The target is the BRCT domain of mouse BRCA1-associated RING domain protein 1.

Target sequence: NTGQRKNGPLVFIGSGLSSQQQKMLSKLETVLKAKKCMEFDSTVTHVIVPDEEAQSTLKCMLGILSGCWILKFDWVKACLDSKVREQEEKYEV

Starting antibody Fv (heavy and light chains, prefixed H: and L:, each numbered sequentially): VH: QVQLQQWGAGLLKPSETLSLTCAVYGGSFRNVLWSWIRQPPGKGLEWIGEIWPGGITLYNPSLKSRVTMSVDTSKNQFSLKVSSVTAADTAVYFCARRRFSNAGLQVWGKGTTVTVSS VL: QSVLTQPPSASGTPGQRVSISCSGSSSLDPINLVWWYQQLPGTAPKLLIFRENSRPSGVPDRFSGSKSGTSASLAISGLRSEDEADYYCAAVDISEIHRVFGTGTKVTVL

Co-folded model of the target and the binder:
Amino acid sequence: NTGQRKNGPLVFIGSGLSSQQQKMLSKLETVLKAKKCMEFDSTVTHVIVPDEEAQSTLKCMLGILSGCWILKFDWVKACLDSKVREQEEKYEV
Amino acid sequence: QVQLQQWGAGLLKPSETLSLTCAVYGGSFRNVLWSWIRQPPGKGLEWIGEIWPGGITLYNPSLKSRVTMSVDTSKNQFSLKVSSVTAADTAVYFCARRRFSNAGLQVWGKGTTVTVSS
Amino acid sequence: QSVLTQPPSASGTPGQRVSISCSGSSSLDPINLVWWYQQLPGTAPKLLIFRENSRPSGVPDRFSGSKSGTSASLAISGLRSEDEADYYCAAVDISEIHRVFGTGTKVTVL
Repeated sequence: NTGQRKNGPLVFIGSGLSSQQQKMLSKLETVLKAKKCMEFDSTVTHVIVPDEEAQSTLKCMLGILSGCWILKFDWVKACLDSKVREQEEKYEV
Repeated sequence: QVQLQQWGAGLLKPSETLSLTCAVYGGSFRNVLWSWIRQPPGKGLEWIGEIWPGGITLYNPSLKSRVTMSVDTSKNQFSLKVSSVTAADTAVYFCARRRFSNAGLQVWGKGTTVTVSS
Repeated sequence: QSVLTQPPSASGTPGQRVSISCSGSSSLDPINLVWWYQQLPGTAPKLLIFRENSRPSGVPDRFSGSKSGTSASLAISGLRSEDEADYYCAAVDISEIHRVFGTGTKVTVL
């Protein structure tokens, strides 16, 4: 029911991330063979936020409406540590 | 299975406040978005708004001055208020829920018929 | 207010293919972020297609979504009498950050 993933490439966008967090997200792009967007568009699958709560940003609101994963930054850290795509459900805000 | 149960007053006079409540049974309230949708008799669906537990609310711009939504996580309940109703607010009102990572409104209530009379 | 336009009706005989278009302004971009809902008479809507062409569990593969230029389409192949319903597309208005439902299409099985 909930949490189903769309088949296709992973497309990340950061919302409110620090420059260091953006660098880590770029690393994850390589590790998972994903793409990173600077502006929100219809290909986005994951919106990454810096902490435990979603933000009232354009990217978060569009992600919510579009059914994207809205994830704590810890998901990025976990994926980088394991070198595999971790289950998103554990890291939903 | 997840089920939504809706209730509220179904007959109102103009200028009153519509108040509807929706509760979830058999499922988690965590990481859930609540939506209200209405359908006037013989017409199409109209999205009213969406709220999530973190307090982000999104409203249909044409309705937002009159609409308030709230969530009571302790009771697993989601409420809608529409102030200053008129005959144009006569409709079947549906609550619906989805998870953040879900692409659409997967679980819907059965609807509550609201009639605004003179 | 942004509008998603659908034909008011469509029809076919059992076994045929029926297609329903959905179009709107560029801010709605229905070809990439379109959802489709089925509403059987007297019932609440049911999600058929999300994010253009993905099906939730339990939706038969004879329902499919696609895009054509600036519009999206829902196709029902192998039409059955139980498919007689109203169908709505939905999309996100990116400029005003809200959800919009289409005008609706009544599908009749002849």

All structures, and all effects on binding, are computed rather than measured.

The first mutant, H:N102S + L:R51N, replaces an asparagine that grazes target Asn1 and Gly67 and an arginine that hydrogen-bonds to the backbone of target Val44 and Ser66. The pair is expected to leave affinity about intact, and the starting design remains the incumbent. The pose shifts, with H:Ser102 skimming target Gln4 and Gly67, and L:Asn51 skimming target Gln4, Arg5 and Lys6. New packing by H:Trp47 and H:Trp52 may offset the lost hydrogen bonds.

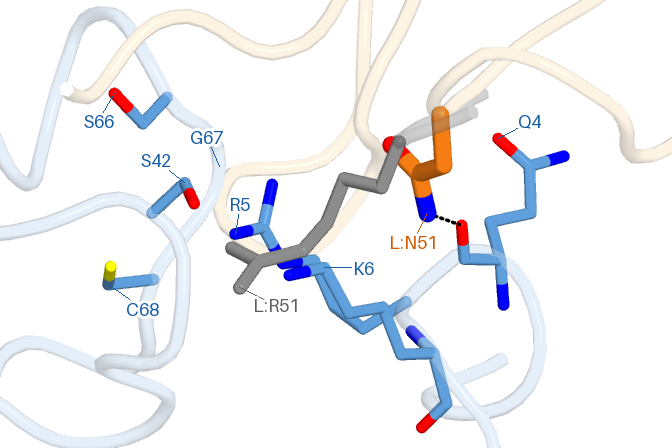
L:R51N with target Gln4, Arg5, Lys6 and Ser66, showing the old side chain in gray, the new one in orange and target residues in blue. Here and below, any dashes link polar atoms that lie close in one sampled model; a bond that most other predictions lack is treated as absent in the text.

H:N102R + L:V92L changes the same asparagine and a valine resting on target Leu65. The predicted direction of binding is upward, and this mutant becomes the incumbent. L:Leu92 keeps the Leu65 contact, H:Arg102 lies at the fringe of target Glu89 and Glu92, and H:Arg30 gains a salt bridge to target Glu53. A positive charge near the glutamates and a larger hydrophobic group on Leu65 could each help, but their contributions are not separated.

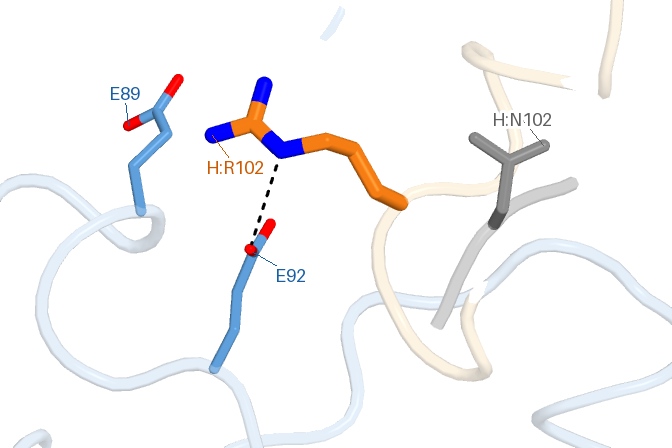
H:N102R with target Glu89 and Glu92, the old binder superposed on the new pose.

H:R98F + H:S101V alters two CDR-H3 residues. H:Arg98 lies against target Ile64 and hydrogen-bonds to its backbone, while H:Ser101 does likewise with target Ile70 and also touches Glu92. When the pair is introduced, predicted binding declines sharply, and the incumbent stays. The mutant cannot be placed reliably on the target. Losing polar side chains that can pair with the target backbone is a plausible cause, though either substitution could be responsible.

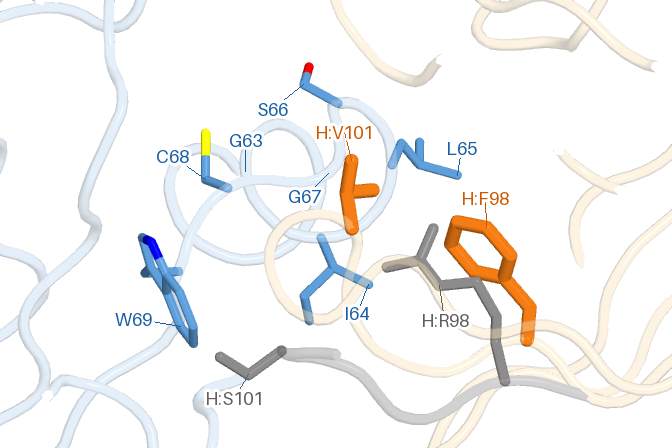
H:R98F + H:S101V superposed on the earlier pose, with target Gly63 through Trp69.

H:R30N + H:L33Y replaces the arginine paired with target Glu53 and a leucine in marginal contact with target Ile64. It is predicted to be strongly detrimental to binding and is not kept. Again the modelled placement is too uncertain to interpret. The lost charge, crowding by the tyrosine ring, or both may be at fault.

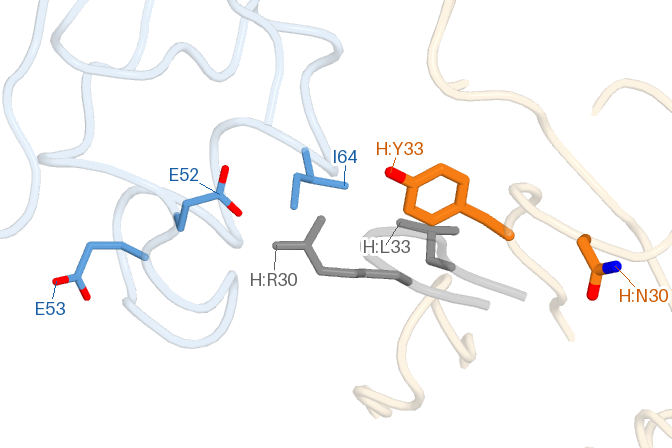
H:R30N + H:L33Y with target Glu52, Glu53 and Ile64.

H:P53Q replaces a CDR-H2 proline that has no consistent contact with the target. The substitution is expected to raise affinity and is carried forward. Glutamine makes no lasting contact either, but H:Leu33 now packs against target Met61, Ile64 and Leu65, while H:Arg98 loses its hydrogen bond to Ile64. The benefit is probably indirect, perhaps because removing proline's backbone constraint lets neighboring loops settle differently.

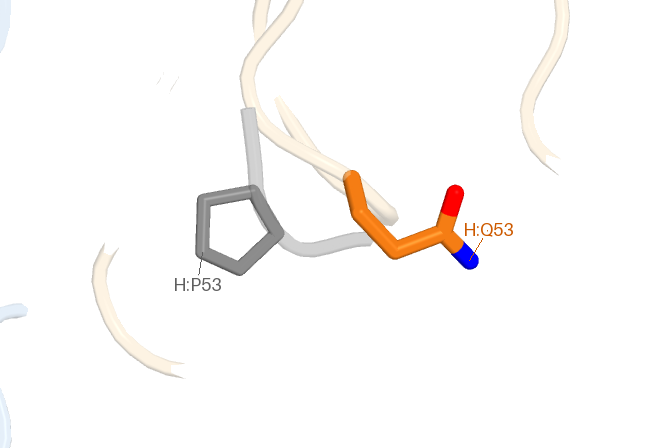
H:P53Q, with no target residue near enough to be drawn.

L:F50W enlarges a framework residue that only brushes target Gly67. Predicted binding moves downward, and the incumbent is retained. Tryptophan touches Gly67 just as lightly, so the contacts do not explain the decline.

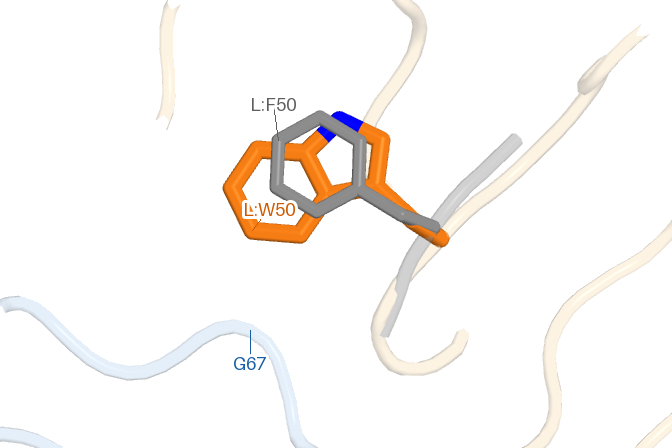
L:F50W with target Gly67.

L:L92F puts an aromatic ring in place of the leucine on target Leu65. When it is introduced, modelled binding holds about steady, and leucine is kept. Phenylalanine reaches target Leu62 as well as Leu65, but L:Asn32 and L:Leu33 lose their packing against target Ser42, and H:Ile56 loses a backbone hydrogen bond to target Ser56. The site appears to accept a larger hydrophobic group without net gain.

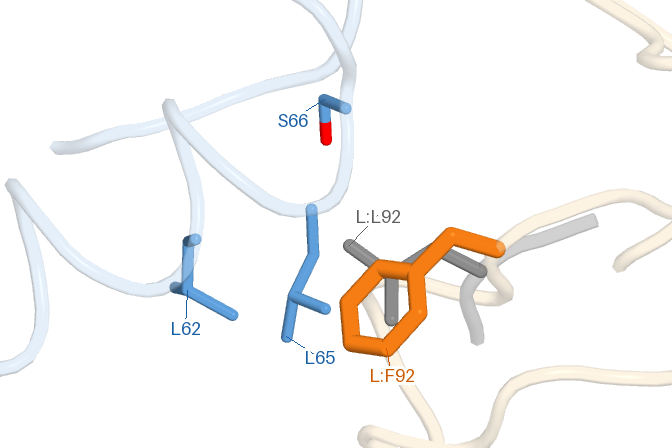
L:L92F with target Leu62, Leu65 and Ser66.

H:F100M replaces the CDR-H3 ring that lies against target Ile64 and Val93. It is predicted to be highly detrimental to binding and is discarded. Methionine retains only the Ile64 contact, and hydrogen bonds gained by H:Arg98 and H:Arg102 do not compensate. A slender, flexible chain probably covers this hydrophobic patch less well than a broad, rigid ring.

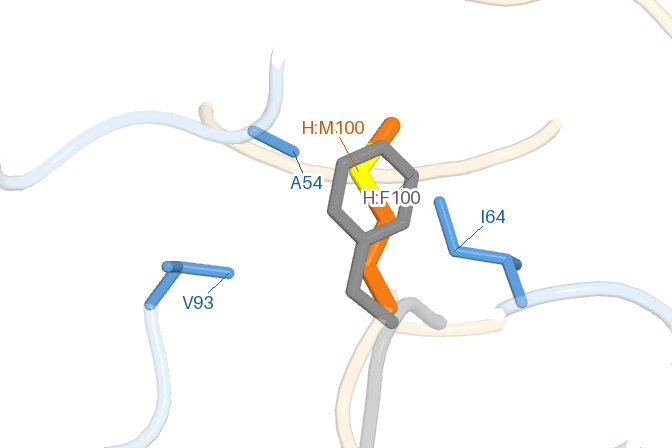
H:F100M with target Ala54, Ile64 and Val93.

H:G55D + L:R51K changes a glycine at the edge of target Ser56 and the arginine that bonds to the backbone of target Val44 and Ser66 while resting on Ser66 and Gly67. The pair is expected to lower affinity greatly, so the incumbent stands. L:Lys51 keeps only the Val44 bond. H:Asp55 hydrogen-bonds to Ser56, but H:Ile56 loses its own backbone bond to that residue. Because the mutant carrying L:R51N tolerates loss of the arginine, albeit in a shifted pose, the aspartate may bear part of the cost, perhaps by restricting a loop that needs glycine's flexibility.

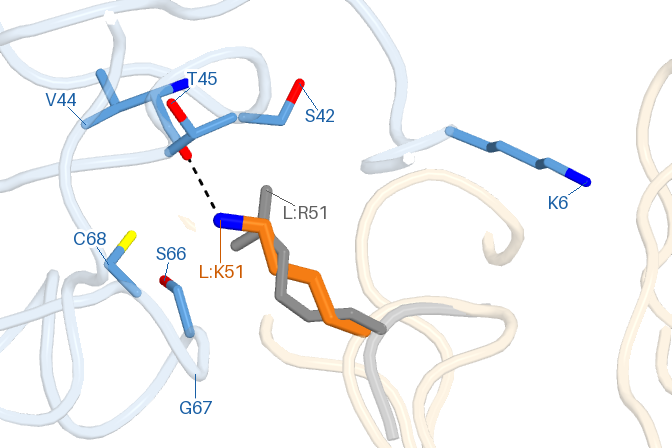
L:R51K with target Val44, Ser66 and Gly67.

H:A103P replaces a CDR-H3 alanine with no persistent target contact. The computed trend in binding is upward, and the mutant becomes the incumbent. Proline packs against target Gly67, and H:Arg98 regains its bond to the backbone of target Ile64, although H:Leu33 loses some packing. The ring may fit against the exposed glycine backbone while stiffening its own loop.

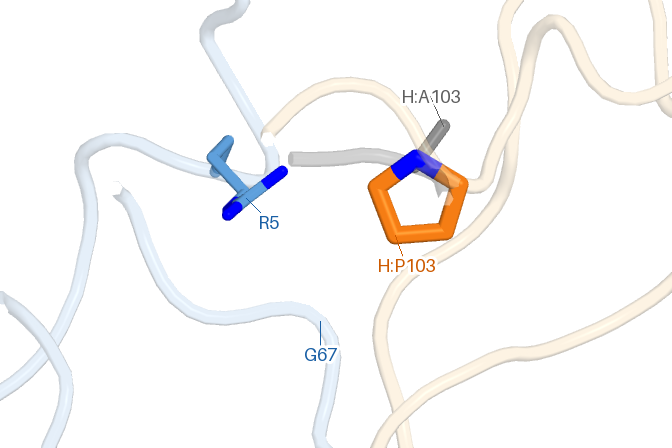
H:A103P with target Arg5 and Gly67.

L:L92N exchanges the leucine on target Leu65 for a polar residue of similar size. On its introduction, predicted binding declines steeply, and leucine stays. Asparagine still touches Leu65 and adds a hydrogen bond to its backbone. Since phenylalanine is tolerated here, the likely problem is polarity: the new bond may not repay the cost of stripping water from an amide beside a hydrophobic surface.

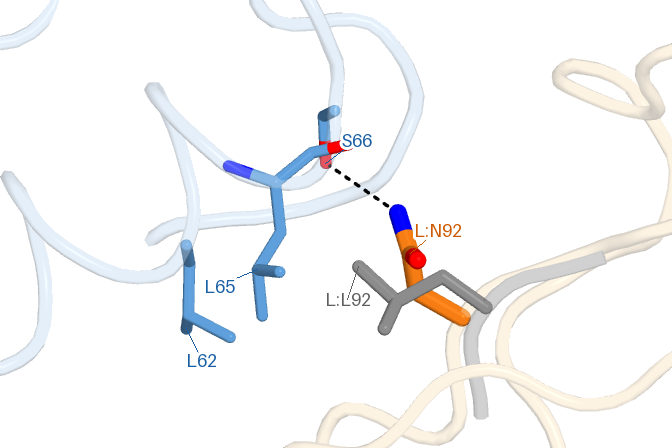
L:L92N with target Leu62, Leu65 and Ser66.

H:F100L + L:L92V shrinks both the residue now contacting target Ala54, Ile64 and Ile70 and the one on target Leu65. The combination is predicted to be very detrimental to binding and is not adopted. H:Leu100 keeps Ile64 and Ile70 but loses Ala54, while L:Val92 still meets Leu65. Reduced hydrophobic coverage at either site, or both, could account for the result.

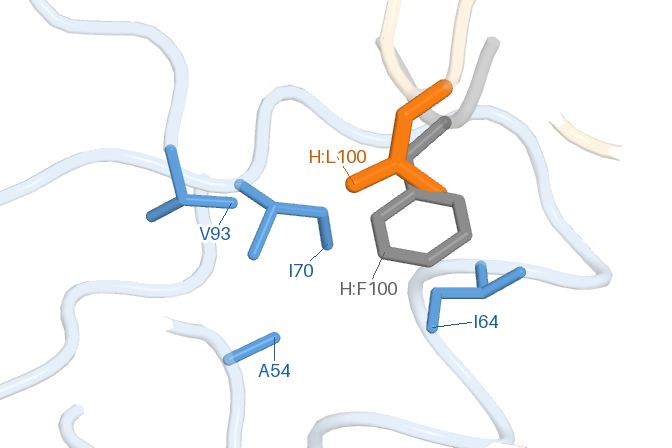
H:F100L with target Ala54, Ile64, Ile70 and Val93.

H:N31W replaces a CDR-H1 asparagine in slight contact with target Ala54 and Val93. It is expected to lower affinity, and the incumbent is unchanged. Tryptophan packs against target Glu52 and Val93, but H:Ile56 loses its packing on target Ile64, as does H:Arg102 on target Glu89. Added bulk at the rim may disturb more useful contacts elsewhere.

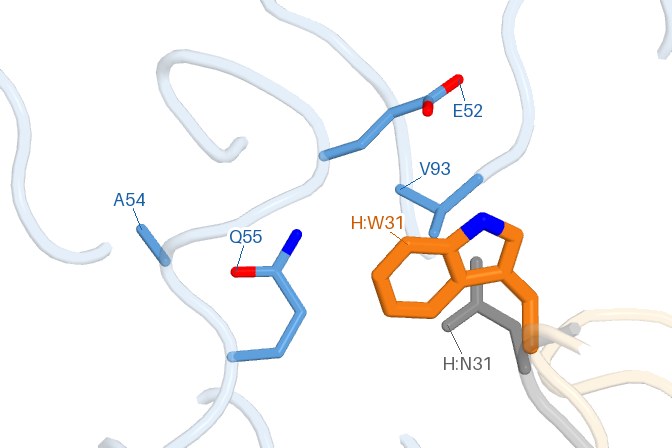
H:N31W with target Glu52, Ala54, Gln55 and Val93.

H:F100R + L:R99L changes the ring on target Ala54, Ile64 and Ile70, together with an arginine bonded to the backbone of target Leu65. The predicted direction of binding is sharply downward, and neither substitution is kept. H:Arg100 gives up the packing for a hydrogen bond to the backbone of target Val93, while L:Leu99 trades its bond for packing on Leu65. The vacated hydrophobic patch probably contributes, though the light-chain substitution may also matter.

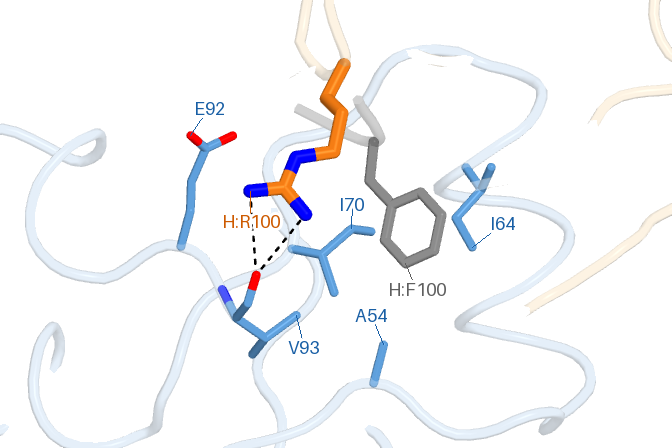
H:F100R with target Ala54, Ile64, Ile70 and Val93.

H:F100L + H:R102E alters the same ring and an arginine that now touches target Glu89 and forms a salt bridge with target Glu92. When both are introduced, modelled binding falls far below that of the incumbent, which is retained. H:Leu100 again misses target Ala54, and H:Glu102 leaves the glutamates to graze target Asn1 and Thr2. Charge repulsion plausibly compounds the loss of the ring, but neither effect is isolated.

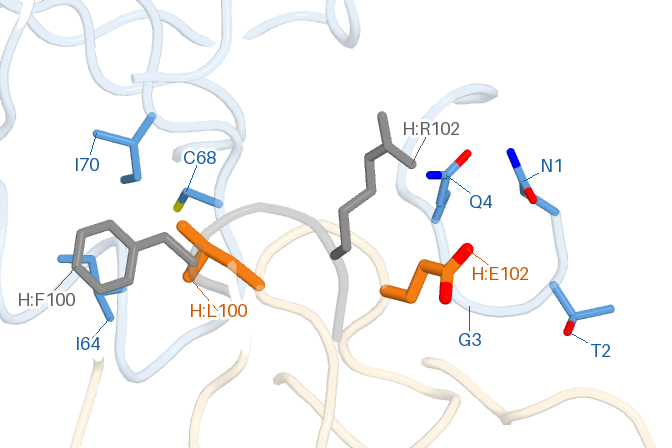
H:F100L + H:R102E with target Asn1, Thr2, Ile64 and Ile70.

The best design overall carries H:P53Q + H:N102R + H:A103P + L:V92L. It is predicted to bind far better than the starting design, and its interface is modelled with confidence.

Final sequence: VH: QVQLQQWGAGLLKPSETLSLTCAVYGGSFRNVLWSWIRQPPGKGLEWIGEIWQGGITLYNPSLKSRVTMSVDTSKNQFSLKVSSVTAADTAVYFCARRRFSRPGLQVWGKGTTVTVSS VL: QSVLTQPPSASGTPGQRVSISCSGSSSLDPINLVWWYQQLPGTAPKLLIFRENSRPSGVPDRFSGSKSGTSASLAISGLRSEDEADYYCAALDISEIHRVFGTGTKVTVL

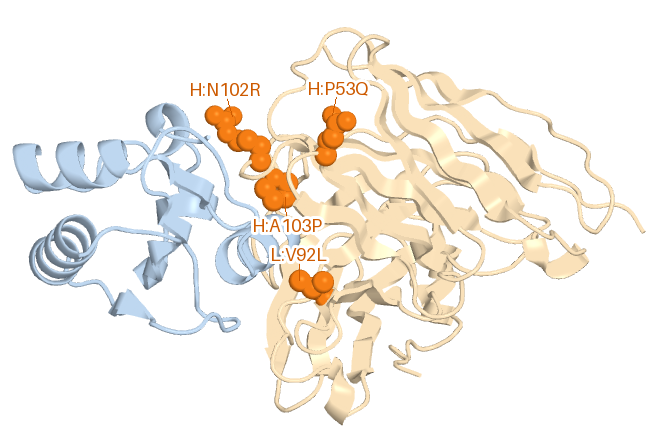
The final complex, with the target in pale blue, the binder in pale orange and side chains that differ from the start as orange spheres.

The predictions favor a binder that covers the target's helical Met61, Leu62, Ile64 and Leu65 with hydrophobic side chains, including H:Leu33, H:Trp52, H:Ile56, H:Leu58, L:Ile94 and L:Ile97. H:Phe100 is preferred over every alternative tried against target Ala54, Ile64 and Ile70, while L:92 suits leucine or phenylalanine. Around this core, H:Arg98, H:Ser101, L:Arg51 and L:Arg99 hydrogen-bond to the target backbone, although L:Arg51 appears replaceable in one setting. The favored loops carry arginine at H:102 facing target Glu89 and Glu92, proline at H:103 against target Gly67, and glutamine rather than proline at H:53. The predictions argue against removing the ring at H:100, placing a polar amide at L:92, or putting tryptophan at H:31 or L:50. On the weaker evidence of paired substitutions, they also disfavor acidic residues at H:55 and H:102, nonpolar ones at H:98 and H:101, and tyrosine at H:33 combined with loss of H:Arg30.